# Designing a minibinder for an alphaproteobacterial PAS domain-containing protein

The target is a PAS domain-containing protein from Alphaproteobacteria.

Target sequence: MPAPSLHEIEIDQIPSDHPIAVFTQYFGKHKNRHGLLVAEEVDVLTFPTVLPWVLILDELGSKNSEDHTFIYRFVGTGCATLFGVDYTGFLFGDSLPPEATEARYREFLRVQETRKPIYTYTSVPLEGREFKEIYRCCFPATKSGSDLVDRFYCVIAETDRRIRPRP

Starting binder: NLKKEMLMASLKTLIRKLSKGKVDSEEMRELMRQYFKQLEEMKDEMTEKELKEYEELKKQQEEVEKQN

Backbone model:
Amino acid sequence: MPAPSLHEIEIDQIPSDHPIAVFTQYFGKHKNRHGLLVAEEVDVLTFPTVLPWVLILDELGSKNSEDHTFIYRFVGTGCATLFGVDYTGFLFGDSLPPEATEARYREFLRVQETRKPIYTYTSVPLEGREFKEIYRCCFPATKSGSDLVDRFYCVIAETDRRIRPRP
Amino acid sequence: NLKKEMLMASLKTLIRKLSKGKVDSEEMRELMRQYFKQLEEMKDEMTEKELKEYEELKKQQEEVEKQN
């Protein structure tokens, strides 16, 4: 069965109290001169209401740049509930159809190249024959404090999810 | 059960990437070893089919570790 497509949208189409909009403001204030968050400087206490909707992907080292490998470093409880699974510690892509995996890799590469987040919506299957519409955005980051994009802070939540900004 | 399936899937992916020589990372080799350790602790929960898959993957791991 084919996976639902990713549909690119603009941030102004996302409500200001959606987890993605709240994290977008954080990203804009804290990205470094290369357009990246610095992993050791990301303060999760700033975002207790966003954190359930955050997941972290790290790129594992490679001698060949053609074959990218990402691992789930952290999956927020809201994301885990939405997926039905906590993927922390496992490789990205193995639970997705090949075309859906390829689409996400193309997005990751574009973000690595441009240093600008890409906002999308898509559907995810729920139990039964139901689907849930989500917004998703992966924000580029560096583990080393350089211009190397080797981490993503991804924010994924239902389109109707609303949260309070940090107090 | 689901954790076992995800470990097997991630392990197959790691072995494929390492065996082809496109990626040579000690981080990935350590992760592969950690996945096998976790699966070994779950052997009593494996079906006959899963155990056969596990043993085949272990043979492939041994070949990958020899390649350096």

All structures and binding changes here are computed predictions, not measurements.

## Trial 1

Problem: In the binder's first helix, M6 lies against target V85, Y87 and F90, and A9 against target D94. Loop residue K22 grazes target S62 and N64. Is M6A/A9G/K22R predicted to harm or help the complex?

Solution: It is very harmful. A6 keeps only F90, G9 hardly reaches D94, R22 finds no lasting partner, and binder S10 loses its backbone hydrogen bond to D94. Lost hydrophobic coverage and a helix loosened by glycine are plausible causes, though their effects cannot be separated.

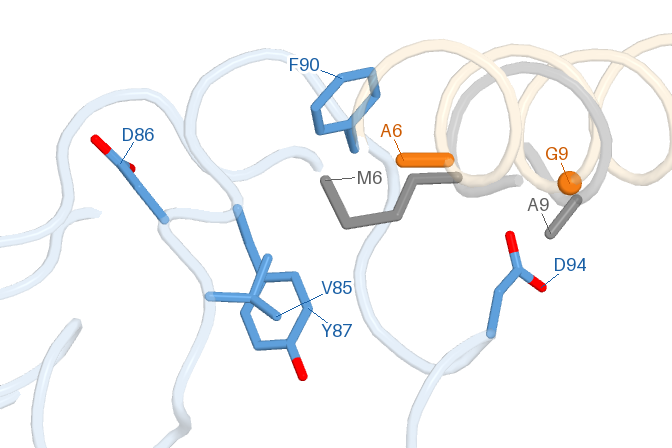
M6A/A9G beside target V85, Y87, F90 and D94, with old side chains gray, new ones orange and target residues blue. Here and below, any dashes link polar atoms that lie close in one sampled model; the text follows the consensus of the predictions, so the two can differ.

## Trial 2

Problem: Binder K22 only brushes target S62 and N64. Which way does predicted binding move with K22G alone?

Solution: Downward. G22 makes no lasting contact. So little contact is lost that added loop flexibility may be the greater cost.

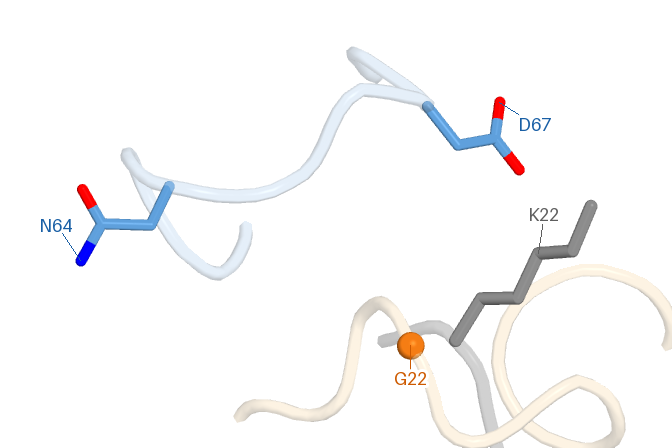
K22G with target N64 and D67.

## Trial 3

Problem: Binder S10, in the first helix, nestles against target L91 and hydrogen-bonds to its backbone, while its own backbone bonds to target D94. Binder D24, in the loop, has no regular partner. Is S10I/D24N predicted to bind worse than the running best?

Solution: Yes, far worse, and the binder cannot be placed reliably. Isoleucine is bulkier than serine and lacks its hydroxyl, making S10I the likelier cause, although D24N is not cleared.

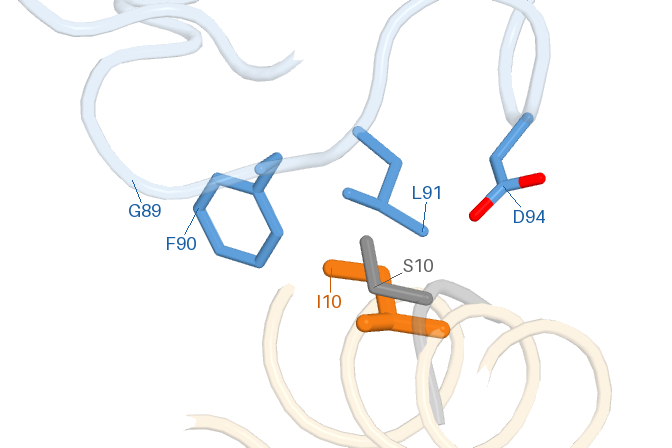
S10I with target G89, F90, L91 and D94.

## Trial 4

Problem: In the binder's second helix, E27 touches target L60 and forms a salt bridge with target R73. Is E27Y expected to weaken binding?

Solution: Yes, greatly. Y27 still meets L60 but offers R73 only a hydrogen bond, and binder L14 loses touch with target L91. The arginine probably needs a negative charge within reach.

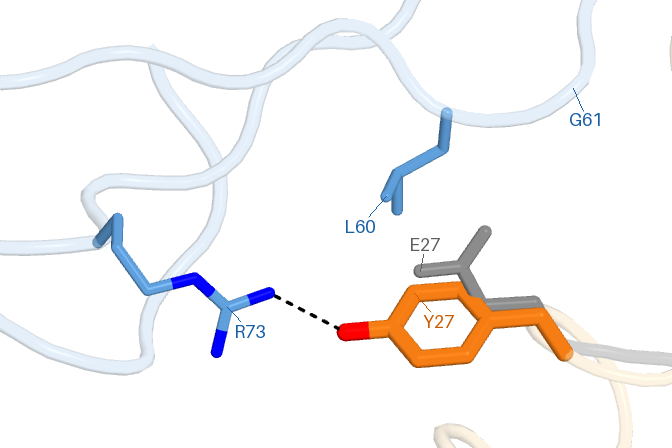
E27Y with target L60, G61 and R73.

## Trial 5

Problem: Binder L31, in the second helix, rests on I71 in a target strand. Is L31F harmful or helpful to the modelled complex?

Solution: Harmful. F31 keeps I71 and adds target L60, so lost contact is not the explanation. The rigid ring may fit this space less comfortably than leucine.

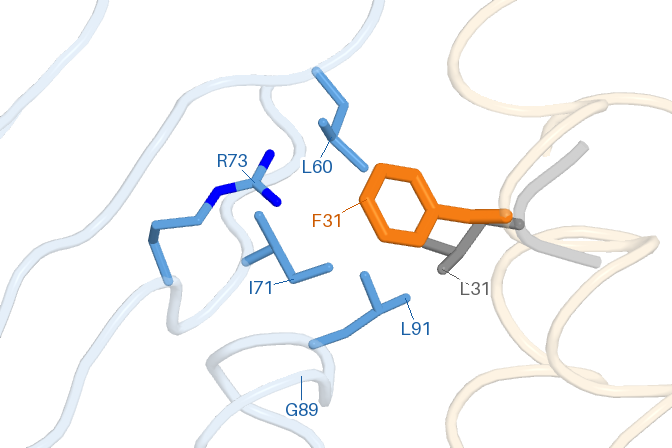
L31F with target L60, I71 and R73.

## Trial 6

Problem: Binder S10 hydrogen-bonds to the backbone of target L91 and, through its own backbone, to target D94. In which direction does S10R move predicted binding?

Solution: Steeply downward, leaving no trustworthy bound arrangement. Arginine could in principle pair with D94, but a serine this close to the target's backbone probably leaves no room for it. This replacement is sufficient by itself to disrupt the model.

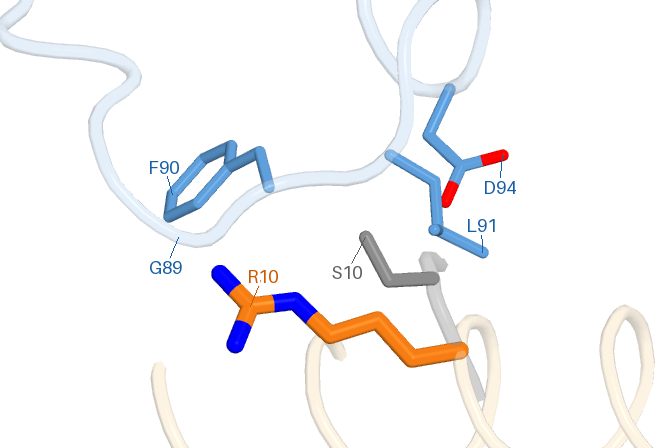
S10R with target G89, F90, L91 and D94.

## Trial 7

Problem: Binder V23, in the loop, touches target D67. In the second helix, M28 covers target L60 and T69, and L31 meets target I71. Is V23I/M28E/L31F a poorer predicted binder than the running best?

Solution: Yes, much poorer. I23 has no lasting contact, E28 touches target L60 and G61, and F31 meets L60 and I71. Binder K17 trades its D67 salt bridge for a bond to that residue's backbone and no longer rests against T69, while binder K20 takes over the bridge. Binder S10 loses its backbone bond to target D94. L31F is already unfavorable alone, and a charge beside hydrophobic L60 may add to the cost.

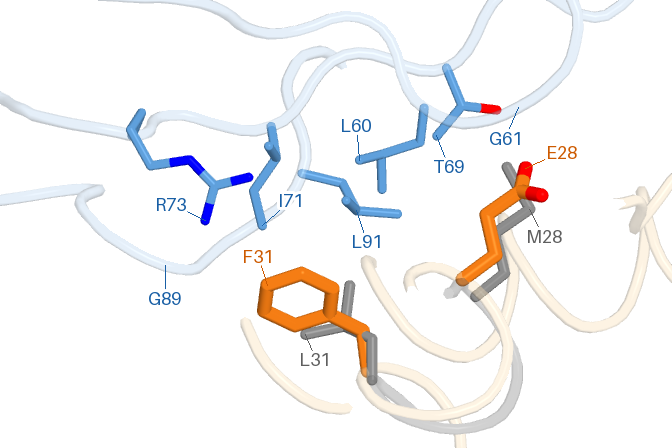
M28E/L31F with target L60, G61, T69 and I71.

## Trial 8

Problem: Binder L7, in the first helix, lies against target F90. Is L7A going to bind worse in the model?

Solution: No, better, and it becomes the running best. A7 scarcely reaches F90, but binder Y35 now rests against that ring. Trimming the leucine may let the aromatic residues meet. The gain comes even though binder S10 loses its backbone bond to target D94.

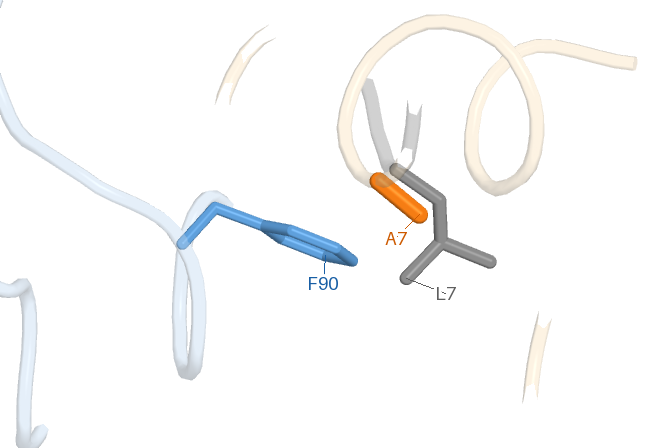
L7A with target F90.

## Trial 9

Problem: Binder S10 retains its contact and hydrogen bond with target L91, and binder K22 now touches target D67. Is S10W/K22H predicted to be harmful or helpful?

Solution: Very harmful, with no dependable placement on the target. Tryptophan fits the pattern of oversized replacements at position 10, although K22H may contribute.

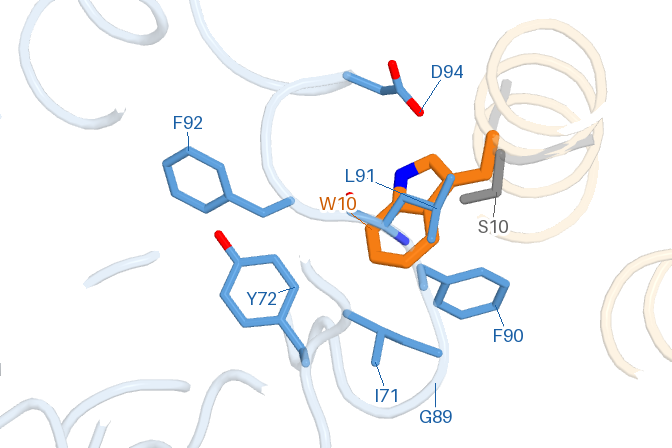
S10W laid onto the earlier design's pose, with target G89, F90, L91 and D94.

## Trial 10

Problem: Binder S10 bonds to the backbone of target L91, while binder E27 touches target L60 and pairs with target R73. Where does predicted binding go with S10A/E27D?

Solution: Far downward. A10 touches L91 and regains the backbone bond to target D94, but has no hydroxyl for L91. D27 keeps L60 and bonds to the backbone of target G61, apparently too short to reach R73. Either lost interaction could explain the fall.

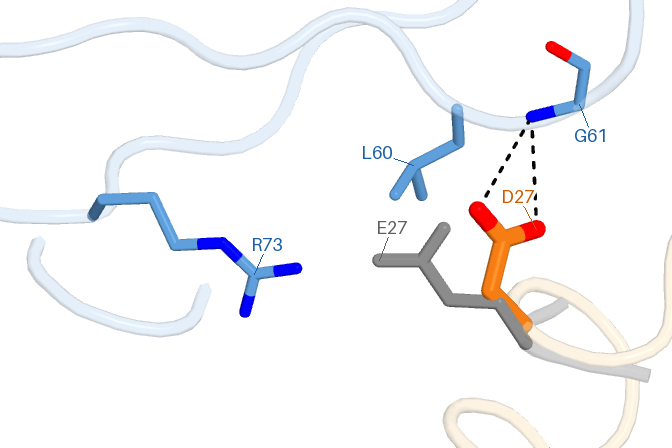
E27D with target L60, G61 and R73.

## Trial 11

Problem: Binder M6 covers target V85, Y87 and F90, A9 touches target D94, and E27 meets target L60 and R73. Is M6F/A9D/E27D computed to bind worse than the running best?

Solution: Yes, far worse. F6 keeps the methionine's partners, D9 places a negative charge against D94, and D27 exchanges L60 and R73 for a bond to the backbone of target G61. Repulsion and the missing salt bridge are likely costs, and M6F cannot be judged separately.

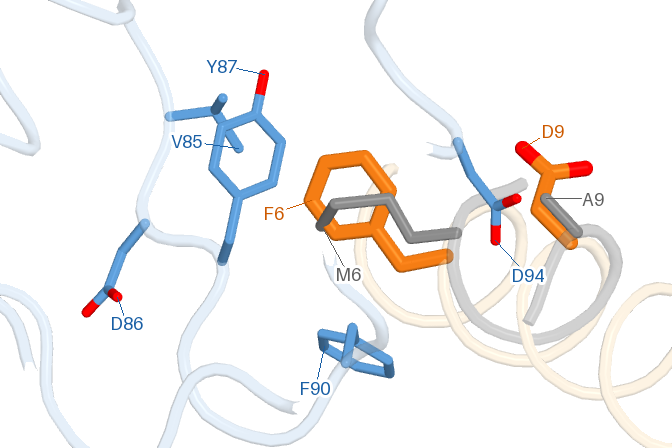
M6F/A9D with target V85, Y87, F90 and D94.

## Trial 12

Problem: Near the start of the binder's first helix, L2 touches target V85. In the second, M28 lies against target L60 and T69. Is L2M/M28A expected to bind worse?

Solution: No, better, and both replacements join L7A in the running best. M2 keeps V85, A28 has no regular target contact, and the backbone of binder K22 gains a hydrogen bond to target S62. Less bulk at 28 may let the loop settle closer, but neither replacement is tested alone.

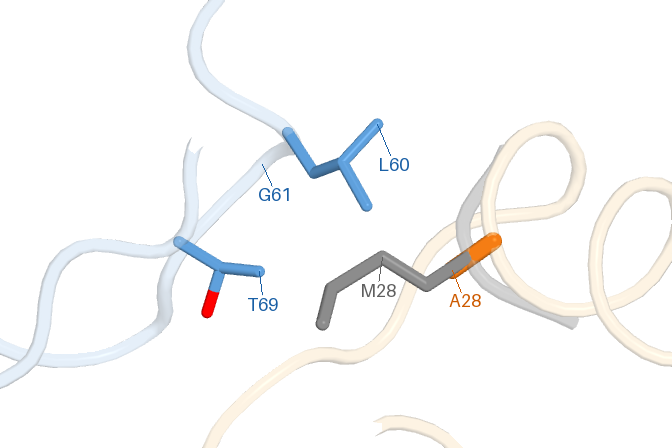
M28A with target L60, G61 and T69.

## Trial 13

Problem: Binder M8, in the first helix, has no lasting target contact. K22 now bonds through its backbone to target S62 and K63 and forms a salt bridge with target D67, while V23 skims target G61 and T69. Does M8L/K22L/V23L harm or help the predicted complex?

Solution: It helps, and all three replacements carry forward. L22 gives up the salt bridge but keeps the backbone bonds and lies against target N64 and D67. L23 reaches target L60, S62 and T69, perhaps filling space vacated by M28. L8 stays off the interface, and binder K17 no longer leans on T69. Better loop packing is a plausible cause, though the credit belongs to the set.

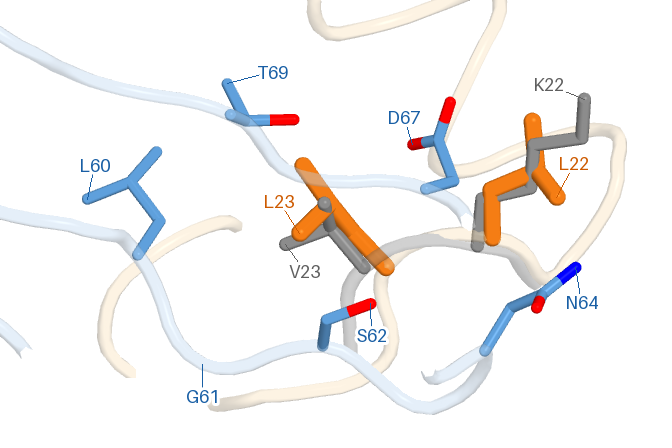
K22L/V23L with target L60, S62, N64, D67 and T69.

## Trial 14

Problem: Binder A9 touches target D94. K17, in the first helix, forms a salt bridge with target D67 and hydrogen bonds to T69 and the H68 backbone. Binder Y35, in the second helix, bonds to the backbone of target G89 and rests on F90. Which way does A9T/K17H/Y35S move computed binding?

Solution: Sharply downward, and the binder's position becomes uncertain. Histidine lacks lysine's reach and dependable charge, while serine lacks tyrosine's length and ring. Two anchors are probably lost together, but no single replacement can be blamed.

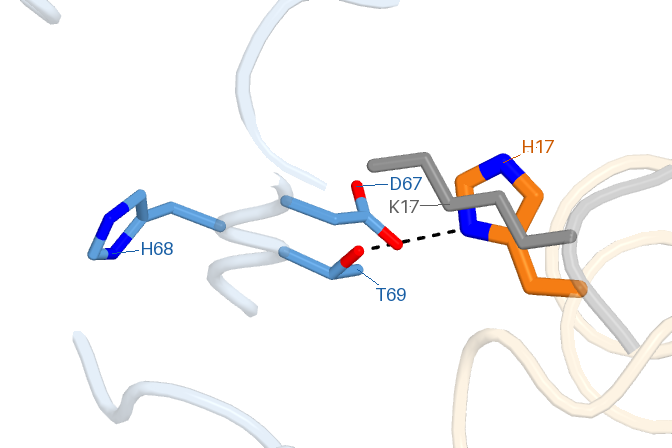
K17H with target D67, H68 and T69.

## Trial 15

Problem: Binder K3, in the first helix, grazes target F90. K17 bonds to target D67, H68 and T69, and L23 covers target L60, S62 and T69. Is K3E/K17E/L23V predicted to bind worse than the running best?

Solution: Yes, far worse. E3 still grazes F90. E17 keeps a bond to T69 but brings like charge near D67, and V23 only skims its surroundings. Binder L22 loses target N64, while binder D24 gains a salt bridge with target K63. Charge reversal and looser packing probably outweigh that gain.

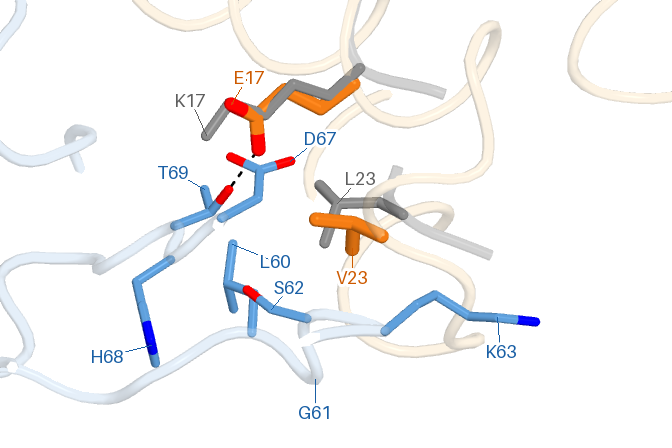
K17E/L23V with target L60, S62, D67, H68 and T69.

## Trial 16

Problem: Binder A9 sits against target D94. Is A9R going to bind worse in the model?

Solution: No, about equally, and the running best keeps alanine. R9 touches D94 without forming a salt bridge, which may explain why the opposite charge brings no clear gain.

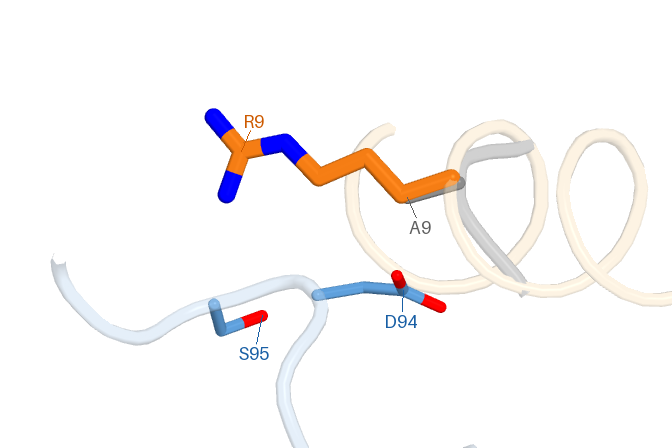
A9R with target D94 and S95.

## What the target wants

The best design carries L2M/L7A/M8L/K22L/V23L/M28A and is predicted to bind far better than the start, with a confidently modelled interface.

Final binder: NMKKEMALASLKTLIRKLSKGLLDSEEARELMRQYFKQLEEMKDEMTEKELKEYEELKKQQEEVEKQN

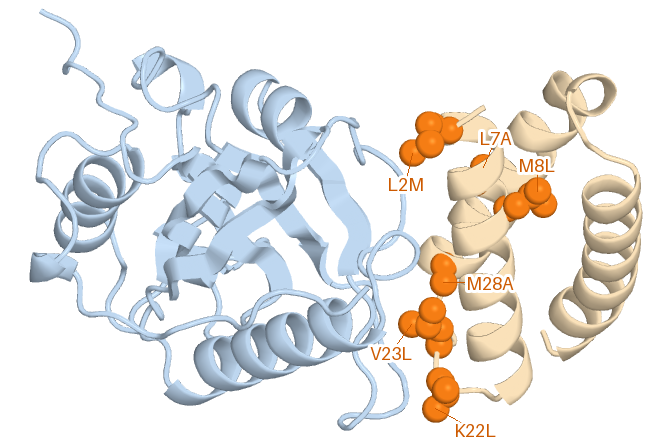
The final complex, with the target pale blue, the binder pale orange and side chains changed from the start as orange spheres.

The predictions favor keeping the binder's polar anchors: a small hydroxyl at S10 for the backbone of target L91, a long positive side chain at K17 for target D67, H68 and T69, and glutamate at 27 for target R73. Binder T13 and Y35 also supply hydrogen bonds, to target D94 and the G89 backbone, though neither is tested alone.

Around these anchors, the predictions favor well-fitted hydrophobic residues. Binder M2 and M6 cover the target patch around V85, alanine at 7 appears to leave target F90 accessible to binder Y35, and L31 suits target I71. Binder L22 and L23, with a small residue at 28, fit the target loop running from L60 to T69, although support for them comes from combined replacements.

In the binder, the predictions argue against bulk at 10, glycine at 22, and aromatic rings at 27 or 31. With less certainty, they also argue against shortening M6 or E27 and against acidic residues at 9 or 17, which face the target's aspartates.